Student: The target is a DUF1579 domain-containing protein from Asticcacaulis.

Target sequence: MKLSAALGSGLLFVLASAAHAADLTPQQALLSLEGEWSGALEHRDYQSDKWFALPVNRTVKVLEDKTTVLETSRYDDGPKTGIVYIYSLSGFEPNDKTLASASFRKGKPASEDRETVSLAKGATAENWTLYFDSTATDDDRPASIRVTMTYQDNAYTTLKEIDFTDDATENRITRNRSHMKRFKP

Starting binder: DEVIEELQRLINQLDNGHMKLPDPEKDPLFDRVPPKFRKKMKKLRKKVEEVRDDDDLTSLEKFDKIFGIRYKMLRAMKKEVKKLKKMKKK

Co-folded model of the target and the binder:
Amino acid sequence: MKLSAALGSGLLFVLASAAHAADLTPQQALLSLEGEWSGALEHRDYQSDKWFALPVNRTVKVLEDKTTVLETSRYDDGPKTGIVYIYSLSGFEPNDKTLASASFRKGKPASEDRETVSLAKGATAENWTLYFDSTATDDDRPASIRVTMTYQDNAYTTLKEIDFTDDATENRITRNRSHMKRFKP
Amino acid sequence: DEVIEELQRLINQLDNGHMKLPDPEKDPLFDRVPPKFRKKMKKLRKKVEEVRDDDDLTSLEKFDKIFGIRYKMLRAMKKEVKKLKKMKKK
């Protein structure tokens, strides 16, 4: 048995560990979501104040340029309305901090968004949190919007919050949330 | 004034993320507010109910539209409290 075969494994082991542990970026985190997902988007009802869950299946595909992402969301809106599809195309702008997106629904105007994306400290490929920050000026007041996406164990959650910035007495308000688990073929 | 305190309570509920919306047809507070403000709140509530009852809207569309109207209700109440407080000081 050659001793040199055992020593060669040590060098490859070091390189694999460094690549695995060190260099998660916001873009790499988002691209790692490629695949199929099942879960729900939840909103609070205006009469009962209880969470209402809307089931969703989601496909995330990284396109041939390795940077543009196509997201297909399939919502089951019950027997009367049926299945609702929302398509979203997104990619980072050249500054590598701004995510631009466009979304399409049947019979609705396209929507566009630009979000500043940041990664929370301590991220690993198996456990990370992204923040998507944007602003809105609807009618009269500036608002800060933050979506927090937390990934762990082939599952993620989102929490969308709105903070009106022209009145310090207003608290941040939860708009919706979601929870998704990876579906394996 | 009782009206100011009751409106402030509703404002605080919404500011703390409660999604239950006021109903001017059912809440007797709205019999004691100025008529122009009462009419505005009744109109906003009617829009919420029209969205709820619109069978051409998906659940996502309903949630988005009602959230927008919620913001308009909150703003209207905040404006009215400021107006009422200013009138009380005189």

Tutor: All the structures and binding effects here are computed predictions, not laboratory measurements.

Student: Does mutating the binder from L to Y at position 57 and F to L at position 63 reduce its hold on the target?

Tutor: Yes, the predicted hold is greatly reduced. In the starting binder, loop residue L57 only grazes target T81, while F63, in helix 4, rests against target H43 and F52. The mutant cannot be placed reliably, so its contacts are unknown. Losing the aromatic ring may matter, but the two mutations cannot be judged separately.

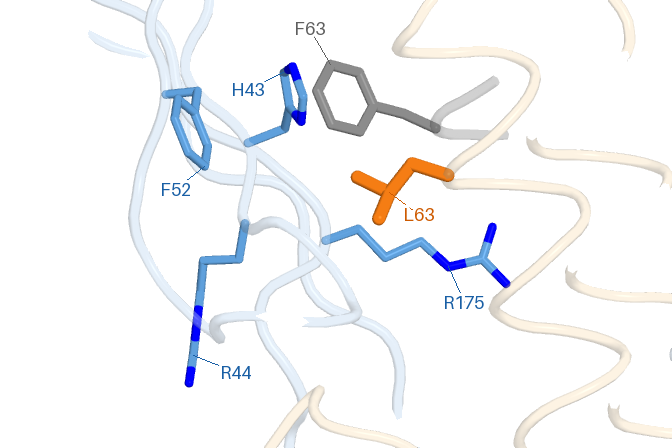
F to L at binder position 63, with the old side chain gray, the new one orange, and target H43, R44, F52 and R175 blue. These views use one predicted model apiece and draw its polar contacts as dashes; only those that persist from model to model count as bonds in the text.

Student: Is D to L at position 64, with R to L at position 75, neutral for binding?

Tutor: No, it is predicted to be very detrimental. Both sit in helix 4, where D64 forms a salt bridge with target R175 and R75 brushes target R141. Leucine has no charge to pair with arginine, which is a plausible cost, though the model finds no dependable arrangement for this mutant.

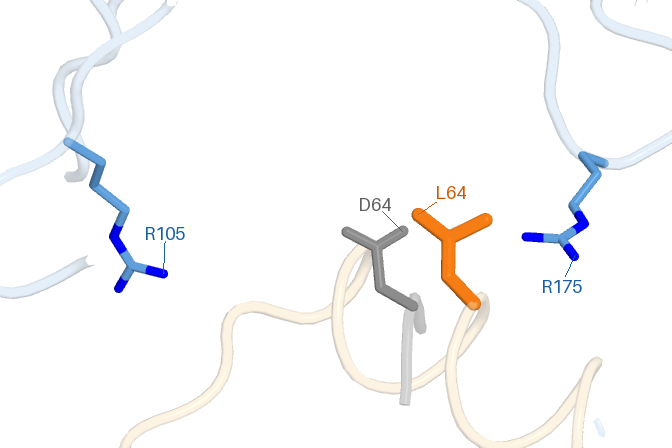
D to L at binder position 64, with target R105 and R175.

Student: Would the binder bind better or worse after F to T at position 63 alone?

Tutor: Worse, according to the prediction. Threonine still touches target H43 and adds a hydrogen bond to it, but no longer reaches target F52. Binder L60 shifts from target Y75 to L41 and H43, and binder Y71 leaves target F164. A small polar group seems a poor substitute for a ring lying against aromatic neighbours.

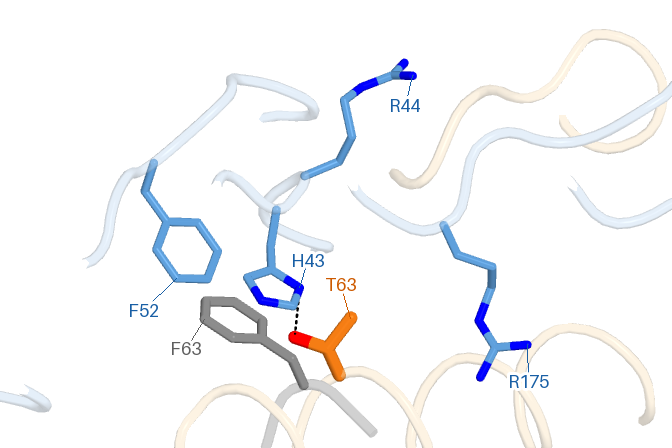
F to T at binder position 63, with target H43, R44, F52 and R175.

Student: What do K to T at position 20 and L to F at position 60 do to affinity?

Tutor: They lower the predicted affinity sharply. Binder K20, in a loop, lightly touches target Y46, Q47 and D49, while L60, in helix 4, nestles against target L54 and Y75. Phenylalanine may be too bulky there, but with paired mutations and no trustworthy model of the complex, that is a guess.

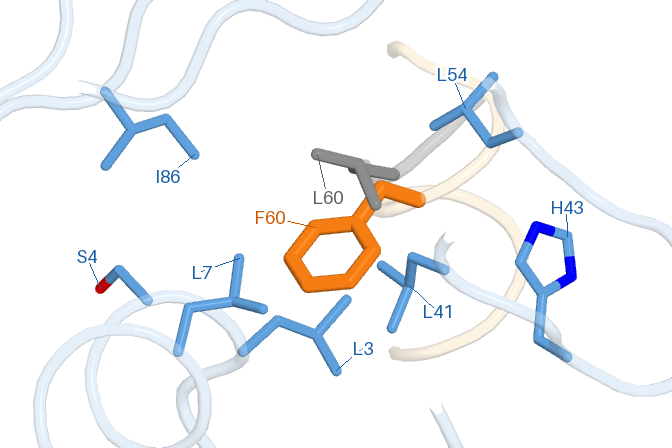
L to F at binder position 60, with target residues including L41, H43, L54 and I86.

Student: Does L to P at position 21 loosen the binder's hold?

Tutor: Yes, the modelled hold is weaker. Binder loop residue L21 lies against target Y46, and their backbones share a hydrogen bond. Proline loses that bond and hardly meets the tyrosine. Binder D15 and N16 also lose contacts with target E170 and N171, suggesting that a change here disturbs the neighbouring stretch of chain.

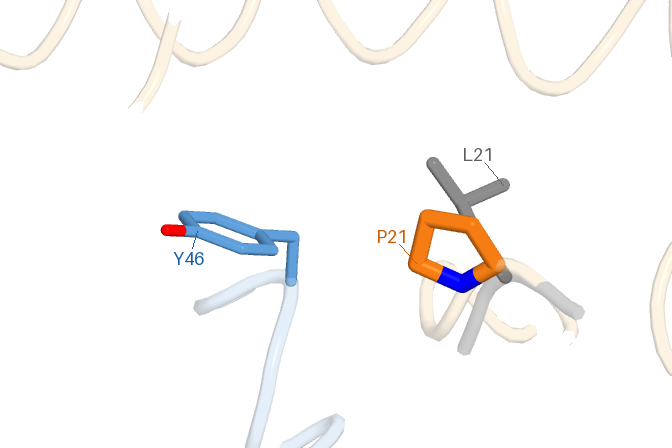
L to P at binder position 21, with target Y46.

Student: Is L to M at position 14, with R to M at position 70, a neutral change?

Tutor: No, it is computed to be detrimental. Position 14, in helix 1, skims target I173 with either side chain. Position 70, in helix 4, trades a faint contact with target I173 for packing against target Y46. Some packing appears elsewhere, but binder R52 loses its hydrogen bond to target Y46 and binder Y71 leaves target R141. These mixed changes offer no clear cause.

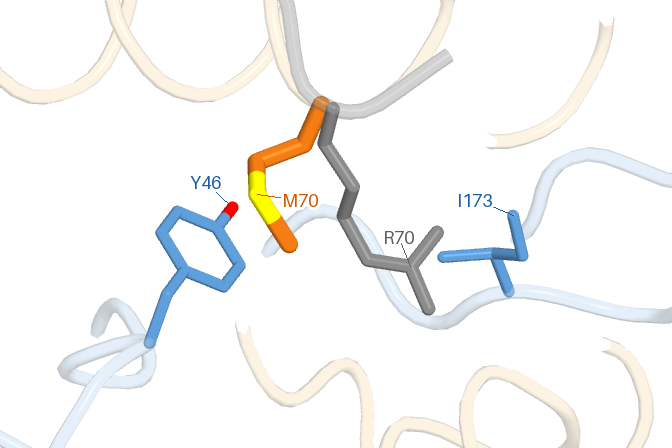
R to M at binder position 70, with target Y46 and I173.

Student: Would the binder bind better or worse after D to F at position 64?

Tutor: Much worse, the prediction says. Phenylalanine cannot replace the aspartate's salt bridge with target R175, and no reliable bound structure emerges. This time position 64 changes alone. Like the earlier mutant carrying leucine here, it suggests that a hydrophobic group is poorly suited to a spot facing a positive charge.

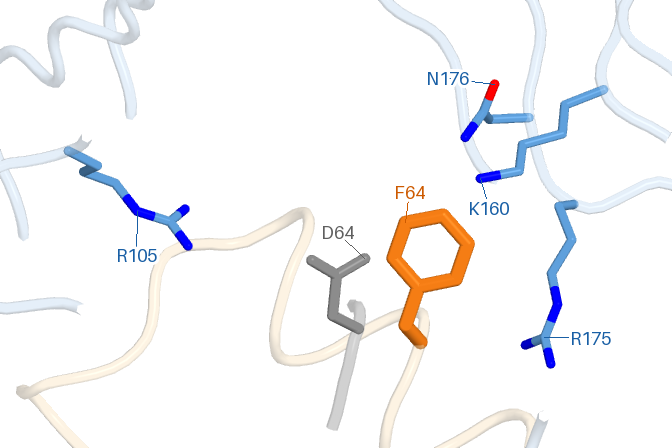
D to F at binder position 64, with target R105, K160, R175 and N176.

Student: What happens to affinity with T to R at position 58 and S to H at position 59?

Tutor: The expected affinity falls. Where the binder's loop enters helix 4, T58 touches target T81 and V84, and S59 hydrogen-bonds to target D77 through both backbone and side chain. The new arginine forms a salt bridge with target D77 but comes close to the positive target R105. The histidine packs against target F52, L54 and D77, keeping only the backbone bond. Repulsion and the lost side-chain bond may outweigh the gains.

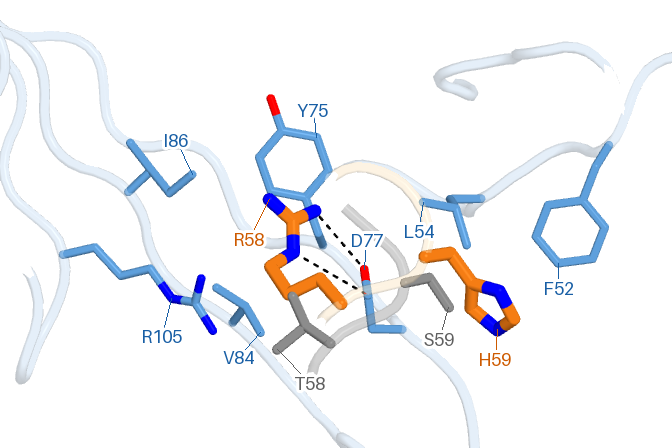
T to R at binder position 58 and S to H at position 59, with target residues including F52, D77, V84 and R105.

Student: Does E to D at position 61 reduce the hold on the target?

Tutor: No, the predicted hold becomes much firmer. Binder E61, in helix 4, leans on target K108 and pairs with its charge. Aspartate, one carbon shorter, forms salt bridges with both target R105 and K108, so it probably positions the same charge more effectively. Binder K78 also gains a hydrogen bond to target T169, while binder R52 loses its bond to target Y46. This becomes the best design so far, and the mutation is carried forward.

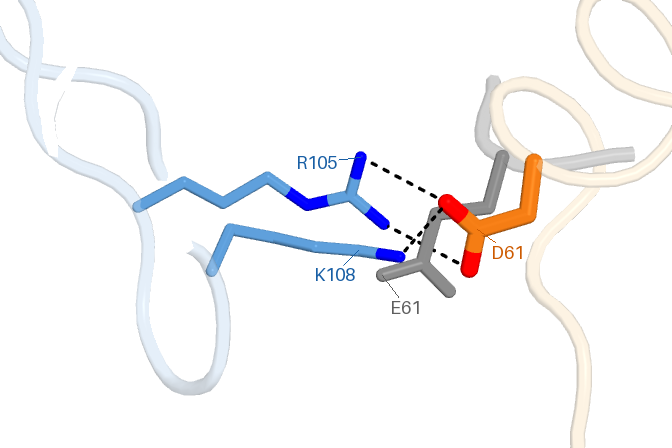
E to D at binder position 61, with target R105 and K108.

Student: On that design, is F to S at position 63 neutral?

Tutor: No, it is predicted to harm binding. Serine hydrogen-bonds to target H43 and R175 and still touches the histidine, but gives up target F52. As with threonine, new polar contacts apparently fail to make up for the missing ring.

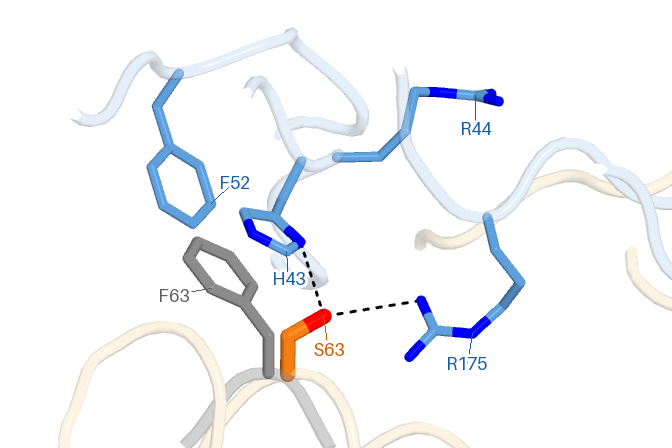
F to S at binder position 63, with target H43, R44, F52 and R175.

Student: Now that it carries D61, would the binder bind better or worse after L to P at position 21?

Tutor: Far worse in the model. Again the backbone bond and close packing with target Y46 disappear, and binder D15 and N16 lose contacts with target E170 and N171. Proline restricts the backbone and lacks an amide hydrogen, which may add to the cost of replacing leucine.

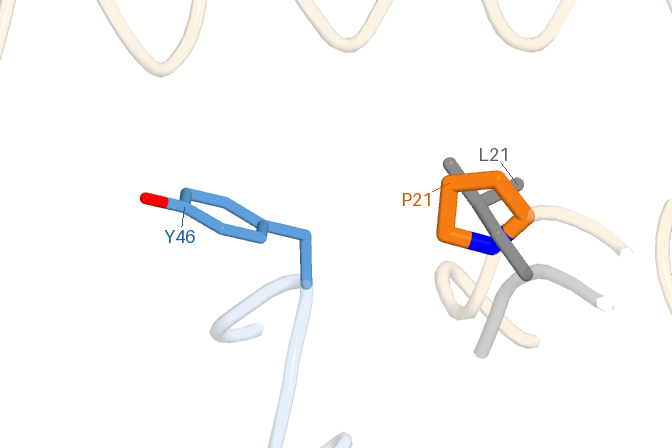
L to P at binder position 21, beside target Y46.

Student: What do D to T at position 15 and F to L at position 67 do to affinity?

Tutor: They lower the computed affinity a great deal. In helix 1, threonine keeps the aspartate's packing against target E170 and backbone bond to target N171, while removing a repulsion between acids. In helix 4, F67 spans target I162, F164, I173 and R175, whereas leucine reaches only the arginine. Leaving that hydrophobic patch is the likelier cause, although neither mutation is isolated.

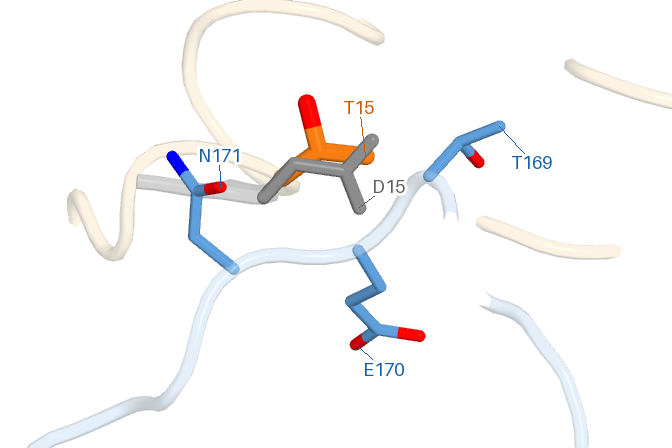
D to T at binder position 15, with target T169, E170 and N171.

Student: Does L to V at position 21, with R to L at position 70, weaken the hold?

Tutor: Yes, the predicted hold is far weaker. Valine keeps both the packing and the backbone bond with target Y46, and position 70 moves from the edge of target I173 onto that same tyrosine. Yet binder D15 and N16 lose the same contacts as with proline. Leucine's shape at 21 may help position that stretch, though the mutation at 70 could also be responsible.

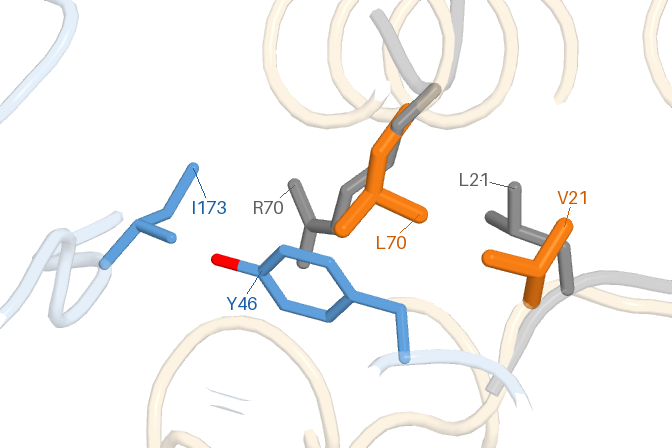
L to V at binder position 21 and R to L at position 70, with target Y46 and I173.

Student: Is H to F at position 18, with Y to Q at position 71, neutral for binding?

Tutor: No, it is predicted to be beneficial. Loop position 18 exchanges a hydrogen bond to target D49 for packing against it, and position 71, in helix 4, moves from target R141 to F164. Binder R75 gains a salt bridge with target D139, while binder K20 and L74 settle against target Q47 and E170, respectively. The benefit may come from this wider adjustment. Both mutations join D61 in the best design so far.

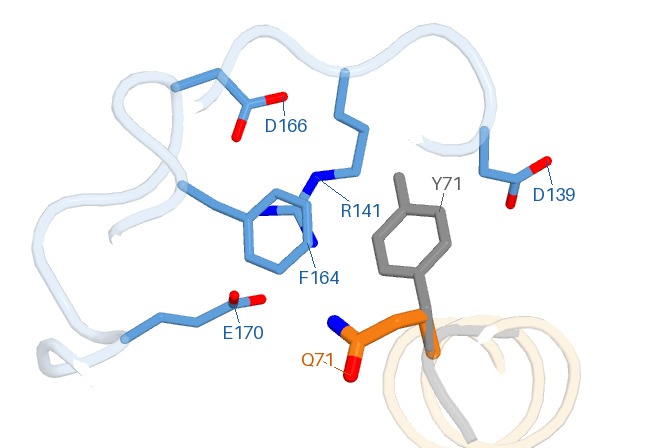
Y to Q at binder position 71, with target D139, R141, F164, D166 and E170.

Student: Would that design bind better or worse after N to Y at position 16 and F to Q at position 67?

Tutor: Much worse, by prediction. Tyrosine, in helix 1, touches target N171 but loses the asparagine's hydrogen bond to it. Glutamine bonds to target R175 but abandons target F164 and I173, and binder D15 loses its contacts with target E170 and N171. This fits a need for a large hydrophobic group at 67, though either mutation could contribute.

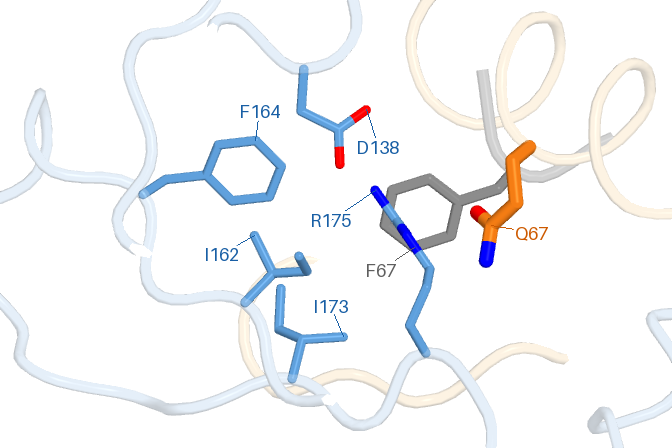
F to Q at binder position 67, with target D138, I162, F164, I173 and R175.

Student: What does M to R at position 19 do to affinity?

Tutor: It lowers the modelled affinity steeply. Binder loop residue M19 lies along target R44, and its backbone bonds to target D49. Arginine keeps the packing but bonds to the backbone of target T174 instead. Binder F18 leaves target D49, and binder D15 loses its backbone bond to target N171. A longer, charged side chain may pull the loop out of place.

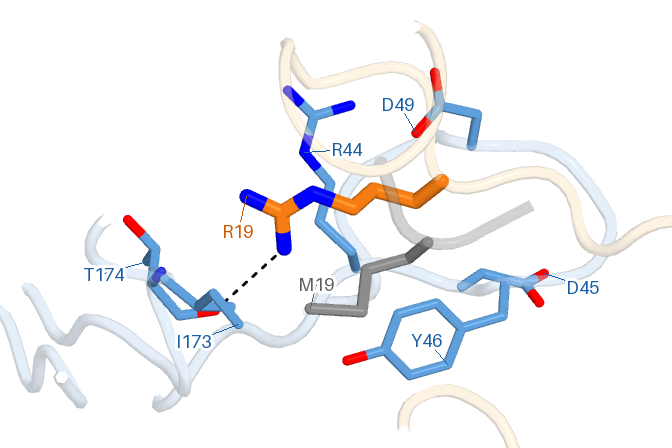
M to R at binder position 19, with target residues including R44, D49 and T174.

Student: Does D to E at position 15, with F to H at position 18, reduce the hold?

Tutor: No, the predicted hold is about the same, and neither mutation is kept. Glutamate preserves the contacts with target E170 and N171 but also nears the negative target D167. Histidine only grazes target D49, where phenylalanine packs. This hints that Q71 matters more than F18 in the binder's earlier gain, but the accompanying mutation at 15 leaves that uncertain.

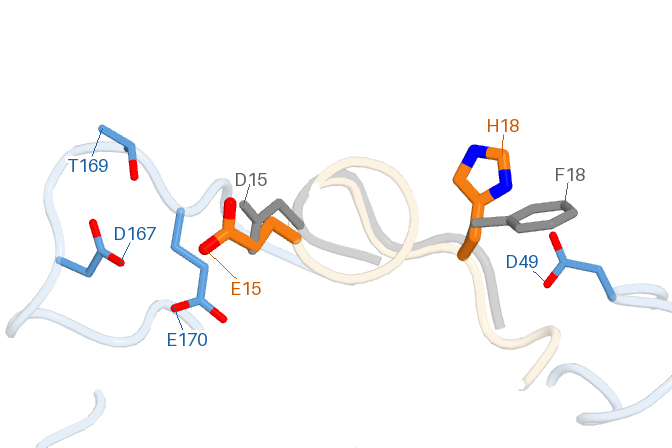
D to E at binder position 15 and F to H at position 18, with target D49, D167, T169 and E170.

Student: Which design is best overall?

Tutor: The one combining E to D at position 61, H to F at position 18 and Y to Q at position 71. It is predicted to bind far better than the starting binder, and its interface is modelled with confidence.

Its sequence: DEVIEELQRLINQLDNGFMKLPDPEKDPLFDRVPPKFRKKMKKLRKKVEEVRDDDDLTSLDKFDKIFGIRQKMLRAMKKEVKKLKKMKKK

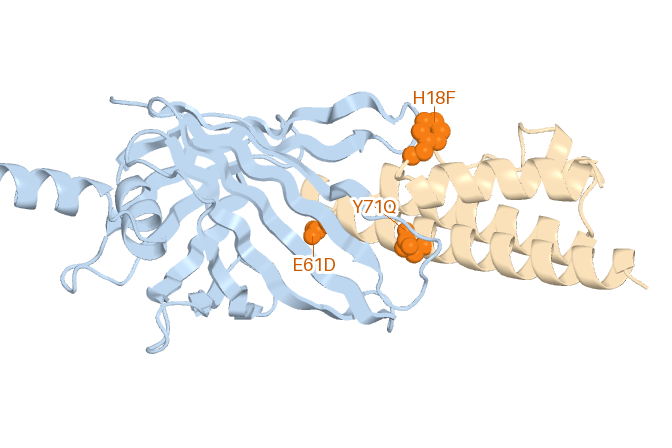
The whole final complex, with the target pale blue, the binder pale orange and the side chains that differ from the start as orange spheres.

Student: What does this target want from a binder?

Tutor: The predictions favor a helix 4 that combines short acids with hydrophobic packing. Binder D61 pairs with target R105 and K108, and binder D64 with target R175. Phenylalanine at 63 covers target H43 and F52. On the less direct evidence of paired mutations, they also favor phenylalanine at 67 against target F164 and I173, leucine at 60 against target L54 and Y75, small polar residues at 58 and 59 near target D77, and glutamine at 71 together with phenylalanine at 18.

Around the end of helix 1, they favor keeping binder N16 bonded to target N171, and the nonpolar M19 and L21 against target R44 and Y46 with their backbone bonds intact. They disfavor hydrophobic replacements at 64, small polar residues at 63, proline at 21 and arginine at 19. Extra hydrogen bonds do not appear to compensate for lost aromatic packing on this surface.